Substitutions in a nanobody directed at NADH-quinone oxidoreductase subunit C

The target is subunit C of NADH-quinone oxidoreductase from a Candidatus Bathyarchaeota archaeon, possibly a single domain of that protein. The site is a face of β-strands and neighboring loops, where hydrophobic side chains lie among charged ones.

Target sequence: MRGRGPEKELAEEVKALLGGKCLEANPSRPRRLFIRVKAEDYKDAVKRLVEEKGMTHISTITGVDTGKEIEILAHLFGRGVELTVTTAISREDPRIESITDILPGAAFYEREIYDLLGVRFEGHPNLKRVLLPDDWPEGVYPLRKDFKPGSSNSKGE

Starting nanobody: QVQLQESGGGLVQAGGSLRLSCAASGSFRYIFEWDWDRQAPGKQRELVATIYTAYGTDYADSVKGRFTISRDNAKNTVYLQMNSLKPEDTAVYYCNAFAIWDGSPFKEYWGQGTQVTVSS

Here is the predicted structure of the unmutated complex.
Amino acid sequence: MRGRGPEKELAEEVKALLGGKCLEANPSRPRRLFIRVKAEDYKDAVKRLVEEKGMTHISTITGVDTGKEIEILAHLFGRGVELTVTTAISREDPRIESITDILPGAAFYEREIYDLLGVRFEGHPNLKRVLLPDDWPEGVYPLRKDFKPGSSNSKGE
Amino acid sequence: QVQLQESGGGLVQAGGSLRLSCAASGSFRYIFEWDWDRQAPGKQRELVATIYTAYGTDYADSVKGRFTISRDNAKNTVYLQMNSLKPEDTAVYYCNAFAIWDGSPFKEYWGQGTQVTVSS
């Protein structure tokens, strides 16, 4: 018991739970755990973490266009540990399963990512624009790395 | 390719103050958290302070009330204001970030360290 923080204990449990689906686990900081899974394993990983490891709160979901891929980061909380589930999806056809049926609090965060990055969350109950104006051009996403402010007005600006 | 660089260290008398800075060599696409660690000679590295993008701050008990972490997103910089310094605060101070750099996946980034020496 001495010498193990809750994040290190959780990391061992998550590796045992997810097996080969847990591509990385980093418990290097107090009360923080970062894990990586493939996109096809993302929803199942979240489901098992919520149901079997007490990660019952969603703090936020972040999407980031790295220029190579879009990273999806789901930040969960439980057992005094912030657990981040990270995965990457294609920039060209960005889709991933929604986790709203596991964590209803994810709904708005997924809509934000859809709106600003164009990621389709399959199974989302109401995947509609939330932040951008109604007349914003379809297919133009302001948080994409290749977005240029004039590009939203491609007809000469 | 990403470099974090600490500055603002030096020699100070007990009771004095210092402000450390840590700046990235460019812009992160996303920062989840910044940390400050320290390591005194012959001791293990310890977490001193944390600031999150989505949450607040957290401090080691030994510095609570004396140190303040803050950040400036426009400059990709984190700060540590250290007041009421004690000889026990003498250490090399390191910054750390959990973040996404351009073209890279989410991971840890470490600084090189800056020496703080508090004379009695």
């Amino acid at each position: 018991m001495r010498g193990r923080g809750p994040e290190k204990e959780l990391a061992e449990e998550v590796k045992a739970l997810l097996g080969g689906k847990c591509l990385e686990a980093n418990p290097s900081r107090p009360r923080r755990l970062f894990i990586r899974v493939k996109a096809e394993d993302y929803k199942d990983a979240v489901k098992r973490l919520v149901e079997e490891k007490g990660m019952t709160h969603i703090s936020t979901i972040t999407g980031v266009d790295t220029g190579k891929e879009i990273e999806i980061l789901a930040h969960l909380f439980g057992r005094g540990v912030e657990l981040t589930v990270t995965t990457a999806i294609s920039r060209e056809d960005p889709r991933i399963e929604s986790i709203t049926d596991i964590l209803p609090g994810a709904a708005f965060y997924e809509r934000e990512i859809y709106d600003l990055l164009g990621v389709r969350f399959e199974g989302h109950p109401n995947l509609k624009r939330v932040l951008l104006p109604d007349d914003w051009p379809e297919g133009v996403y302001p948080l994409r790395k290749d977005f240029k402010p004039g590009s939203s007005n491609s007809k000469g600006e | 390719q990403v470099q974090l660089q600490e500055s603002g260290g030096g020699l100070v008398q007990a009771g004095g103050s210092l402000r450390l800075s840590c700046a990235a060599s460019g812009s992160f696409r996303y920062i989840f958290e910044w940390d400050w660690d320290r390591q005194a000679p012959g001791k293990q590295r310890e977490l001193v302070a944390t600031i999150y993008t989505a949450y607040g701050t957290d401090y080691a008990d030994s510095v609570k009330g004396r140190f303040t972490i803050s950040r400036d997103n426009a400059k990709n910089t984190v700060y540590l204001q250290m007041n009421s310094l004690k000889p026990e605060d003498t250490a090399v101070y390191y910054c750390n970030a959990f973040a996404i750099w351009d073209g890279s996946p989410f991971k840890e980034y470490w600084g090189q360290g800056t020496q703080v020496t508090v004379s009695s």

Residues are numbered sequentially along each chain, without an antibody numbering scheme. All structures and changes in binding come from computation on modelled interfaces and are not measurements. Each round alters the template, the best design up to that point, and is compared with it. Substitutions always refer to the binder.

Round 1 makes F32→R + F98→Y, with the predicted consequence of greatly weakened binding. In the template, F32 in CDR1 lies against target F34 and H75, and F98 in CDR3 against target R29 and F34. The variant cannot be placed reliably on the target. Added polarity around target F34 may be responsible, but the two effects cannot be separated. Neither substitution is kept.

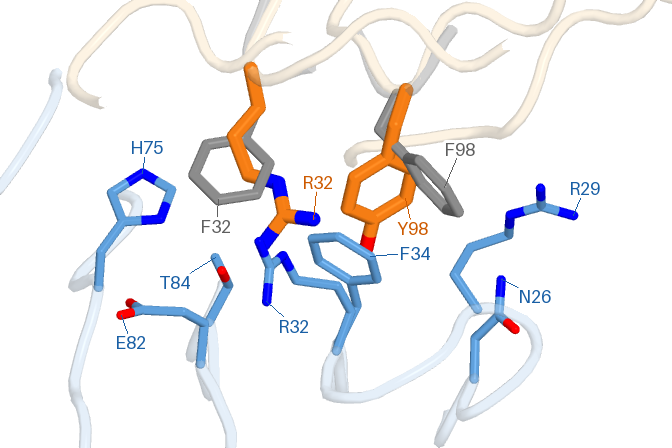
F32→R + F98→Y, laid onto the template's pose near target R29, F34 and H75, with old side chains gray, new ones orange and target residues blue. The close-ups each come from a single predicted structure, whose polar contacts are dashed; the discussion ignores those that don't recur across predictions.

Applied to the template in round 2, G56→R favors binding in the model. The CDR2 glycine has no consistent contact, whereas arginine rests on target F77 and forms a salt bridge with target E82. Its long chain and positive tip plausibly suit an aromatic ring beside an acid. Although a few CDR3 contacts are lost, this variant becomes the template.

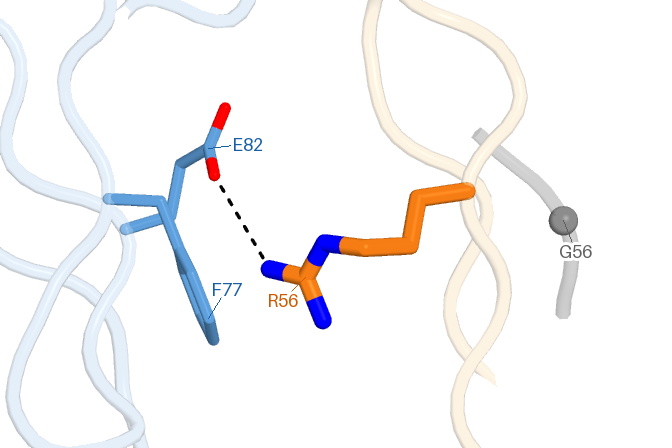
G56→R with target F77 and E82.

In round 3, the F32→D variant seems, by prediction, to bind far less strongly than the template. F32 now sits on target F34 and L73, and with aspartate no dependable pose emerges. Burying a carboxylate against these hydrophobic residues is probably costly. F32 stays.

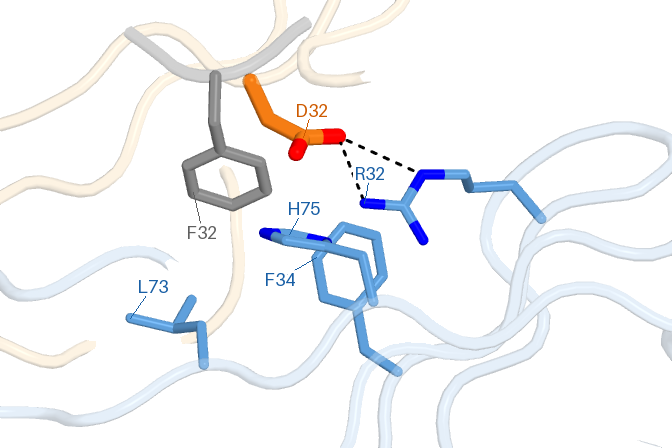
F32→D with target R32, F34, L73 and H75.

Round 4 makes R29→Y + A54→S, and the computed consequence is strengthened binding. Binder R29, in CDR1, hydrogen-bonds to the backbone of target D65 and touches target K145. Tyrosine bonds to the backbone of target T66 instead and lies against both T66 and K145, perhaps also relieving repulsion from the lysine. In CDR2, serine contacts target S59 as alanine does. Neither substitution can be credited alone, and both enter the template.

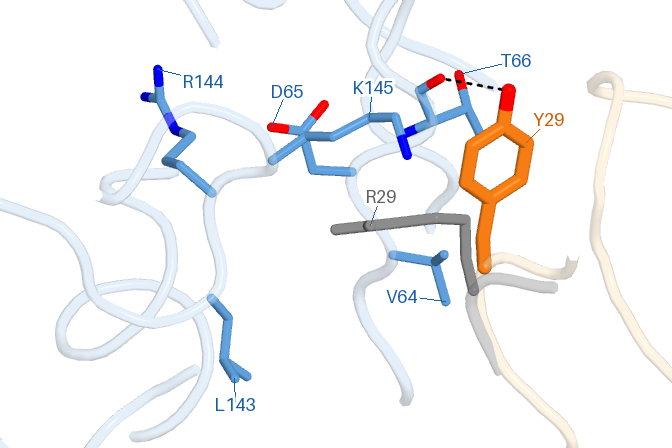
R29→Y with target D65, T66 and K145.

Applied in round 5, R56→F is predicted to disfavor binding strongly. Phenylalanine keeps the contact with target F77 and reaches target R31, but the salt bridge to target E82 disappears. The pose shifts, taking binder Y30 off target V64 and binder F32 off target L73. An aromatic ring appears to be a poor replacement for the charge, and R56 remains.

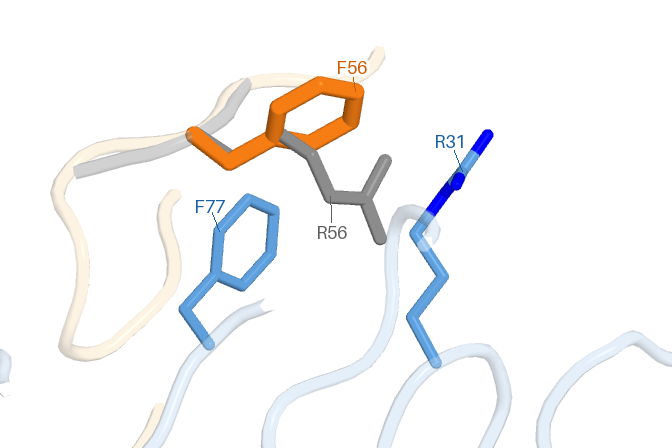
R56→F with target R31 and F77, the old binder laid onto the new pose.

In round 6, the F32→I variant appears in the model to bind more strongly than the template. Isoleucine covers the same target residues, F34 and L73, so the branched aliphatic chain may simply fit them better. CDR3 also gains contacts: P105 meets target T86, the F106 backbone hydrogen-bonds to target N26, and E108 trades a salt bridge with target R29 for a hydrogen bond to target S28. I32 is carried forward.

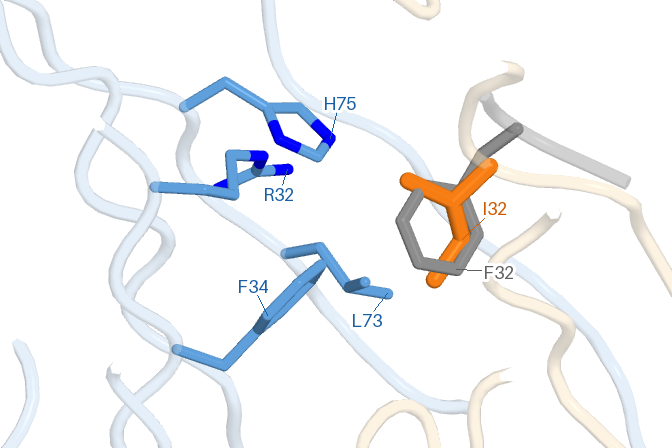
F32→I with target R32, F34, L73 and H75.

Round 7 makes N96→Y, with the expected consequence of weakened binding. This CDR3 asparagine only grazes target R29. Tyrosine presses against it, but binder F98 loses its own contact with that arginine, and the new P105 and F106 contacts lapse. The larger ring may crowd a position already well served. N96 is retained.

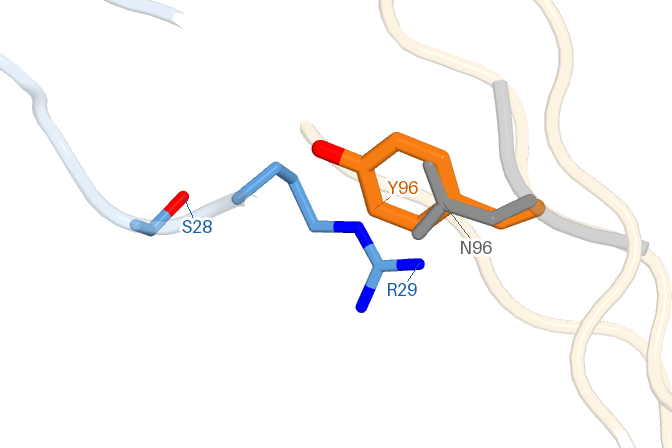
N96→Y with target S28 and R29.

Applied in round 8, E33→D is computed to be binding-neutral. Both acids in this CDR1 position lie against target R32 and form a salt bridge with it, suggesting that the shorter chain reaches well enough. Some CDR3 contacts fade without evident cost. The template keeps E33.

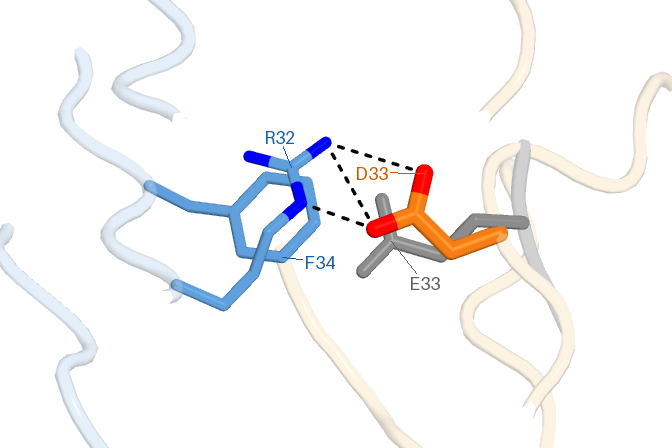
E33→D with target R32 and F34.

In round 9, the F98→K + G103→P variant is predicted to bind much less strongly than the template. Lysine still touches target F34 but leaves target R29, whose charge may repel it. Proline, which restricts the CDR3 backbone, loses the hydrogen bond that the G103 backbone makes to target R36. Binder I32 also parts from target L73. Either substitution could account for the decline, and both are discarded.

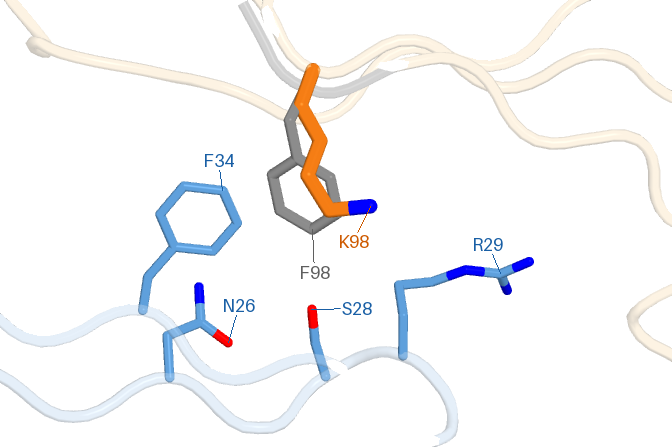
F98→K with target R29 and F34.

Round 10 makes R56→T, and the modelled consequence is greatly weakened binding. Threonine touches target F77 but offers no charge to target E82, and a salt bridge gained between binder D58 and target R31 does not compensate. Together with the phenylalanine variant, this suggests that contact with F77 is insufficient without the ion pair. Arginine stays.

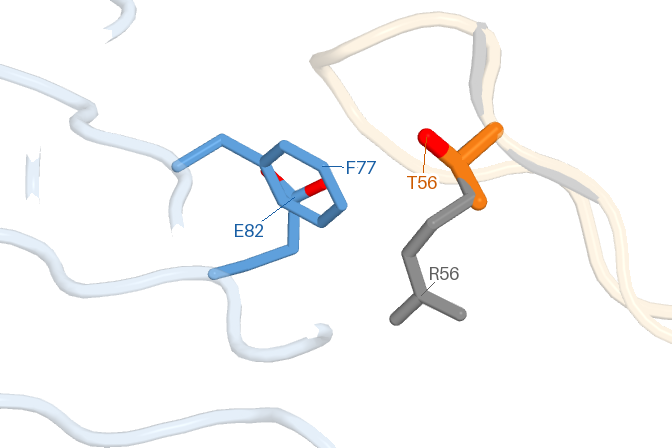
R56→T with target F77 and E82, the old binder laid onto the new pose.

Applied in round 11, E108→D sharply disfavors predicted binding. The CDR3 glutamate hydrogen-bonds to target S28 and lies along target R29. Aspartate gives up S28 for a salt bridge with R29. That arginine also picks up binder E33 and N96 while losing its salt bridge to framework D37. The shorter acid seems to reorganize the network around it unfavorably, so E108 is kept.

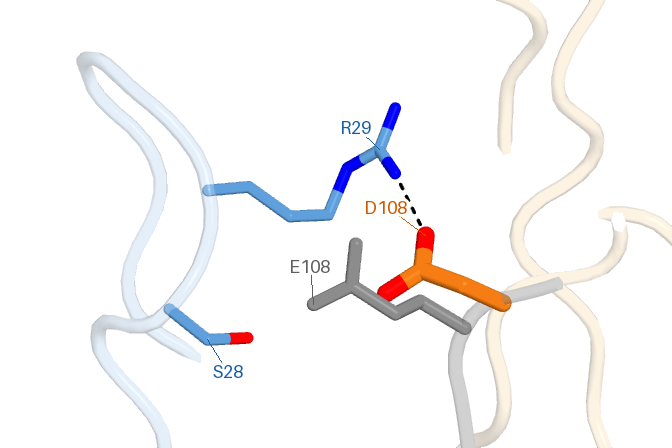
E108→D with target S28 and R29.

In round 12, the Y52→F + S104→G variant seems in the model to bind less strongly than the template. Phenylalanine in CDR2 retains the tyrosine's contacts with target R32 and E82, and position 104 in CDR3 only brushes target R36 in either form. These contacts do not explain the result. The missing hydroxyl or a looser loop might contribute, and neither substitution is adopted.

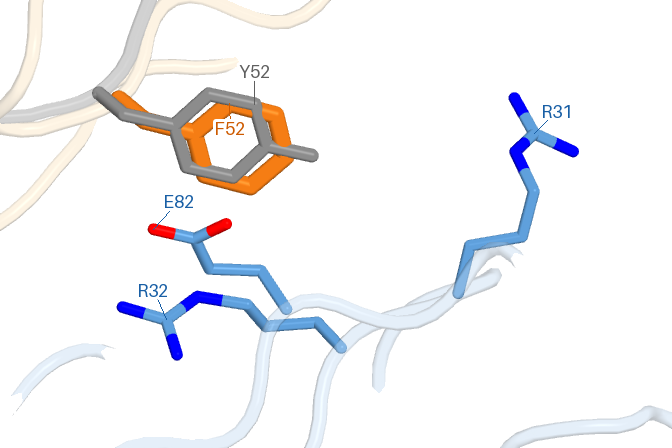
Y52→F with target R31, R32 and E82.

Round 13 makes T53→P, with the predicted consequence of preserved binding. This CDR2 position exchanges contact with target T60 for contact with target H75, while binder F106 replaces P105 on target T86. The gains and losses apparently balance, and the template is unchanged.

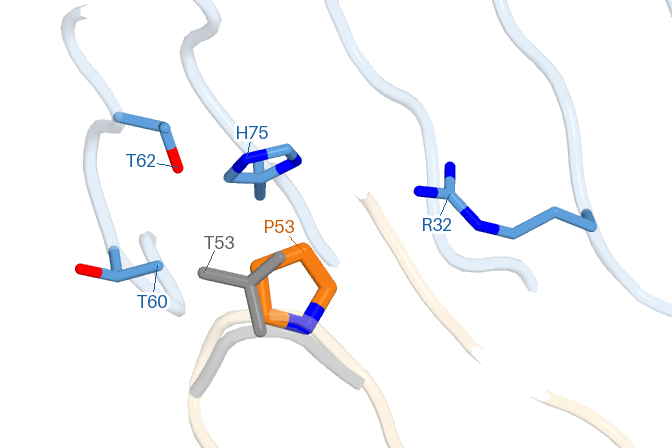
T53→P with target T60 and H75.

Applied in round 14, F98→V + P105→K is expected to disfavor binding heavily. Valine keeps target F34 but no longer reaches target R29. P105 lies on target F34 and T86, whereas lysine finds no stable partner. Reduced coverage of the strand face is a plausible cause, though it cannot be assigned to one substitution. Both are dropped.

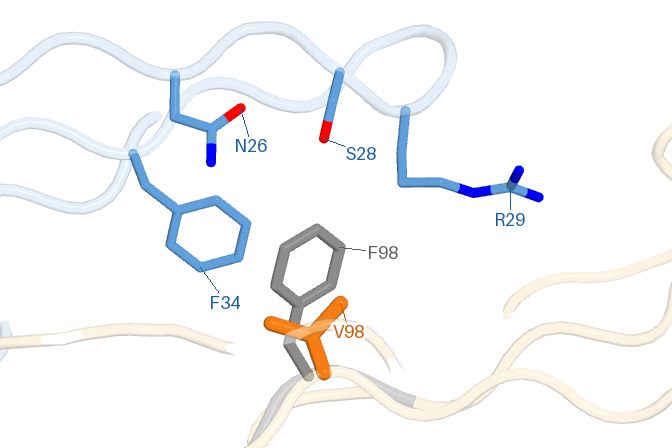
F98→V with target R29 and F34.

In round 15, the Y29→L variant appears, as modelled, to bind about as strongly as the template. Leucine still rests on target T66 but lacks the hydrogen bond to its backbone and the contact with target K145, which suggests that neither is essential. Y29 is retained.

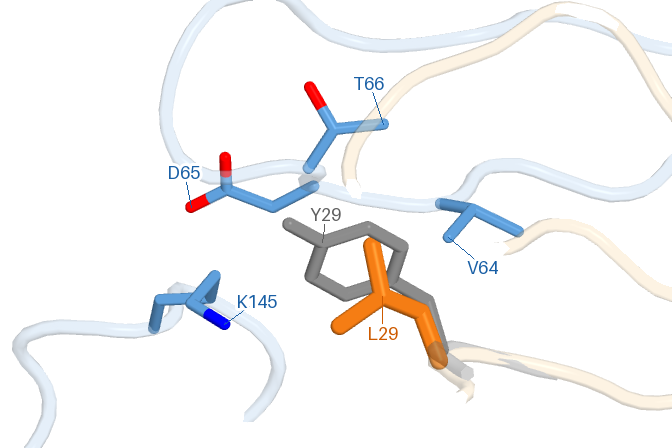
Y29→L with target T66 and K145.

The best design is therefore that of round 6, carrying R29→Y + F32→I + A54→S + G56→R. Its interface is modelled with confidence, and it is predicted to bind far better than the starting nanobody.

Final nanobody: QVQLQESGGGLVQAGGSLRLSCAASGSFYYIIEWDWDRQAPGKQRELVATIYTSYRTDYADSVKGRFTISRDNAKNTVYLQMNSLKPEDTAVYYCNAFAIWDGSPFKEYWGQGTQVTVSS

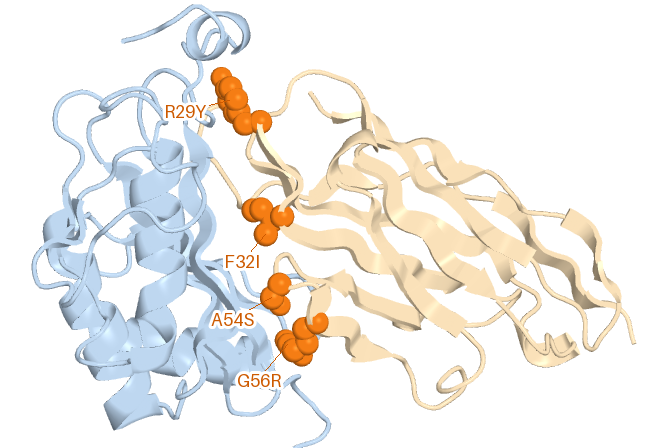
The final complex, with the target pale blue, the binder pale orange and side chains that differ from the start as orange spheres.

The predictions favor hydrophobic cover of the target's strands, bordered by complementary charges. Binder position 32 needs a nonpolar side chain over target F34 and L73, with isoleucine preferred to phenylalanine. Position 56 favors arginine, which spans target F77 and E82. Binder F98, P105 and F106 also cover target F34, and Y30 and I100 cover target V64. Every variant replacing F98 fares much worse, although each carries a second substitution.

The target's arginines are met by acids: binder D35 and D37 pair with target R29, and either glutamate or aspartate at binder position 33 serves target R32. Position 108 favors the longer glutamate, which reaches target S28. There is latitude at binder position 29, for tyrosine or leucine, and at 53, for threonine or proline. The predictions argue against charge at binder position 32, a neutral residue at 56, a bulky ring at 96 and a shorter acid at 108.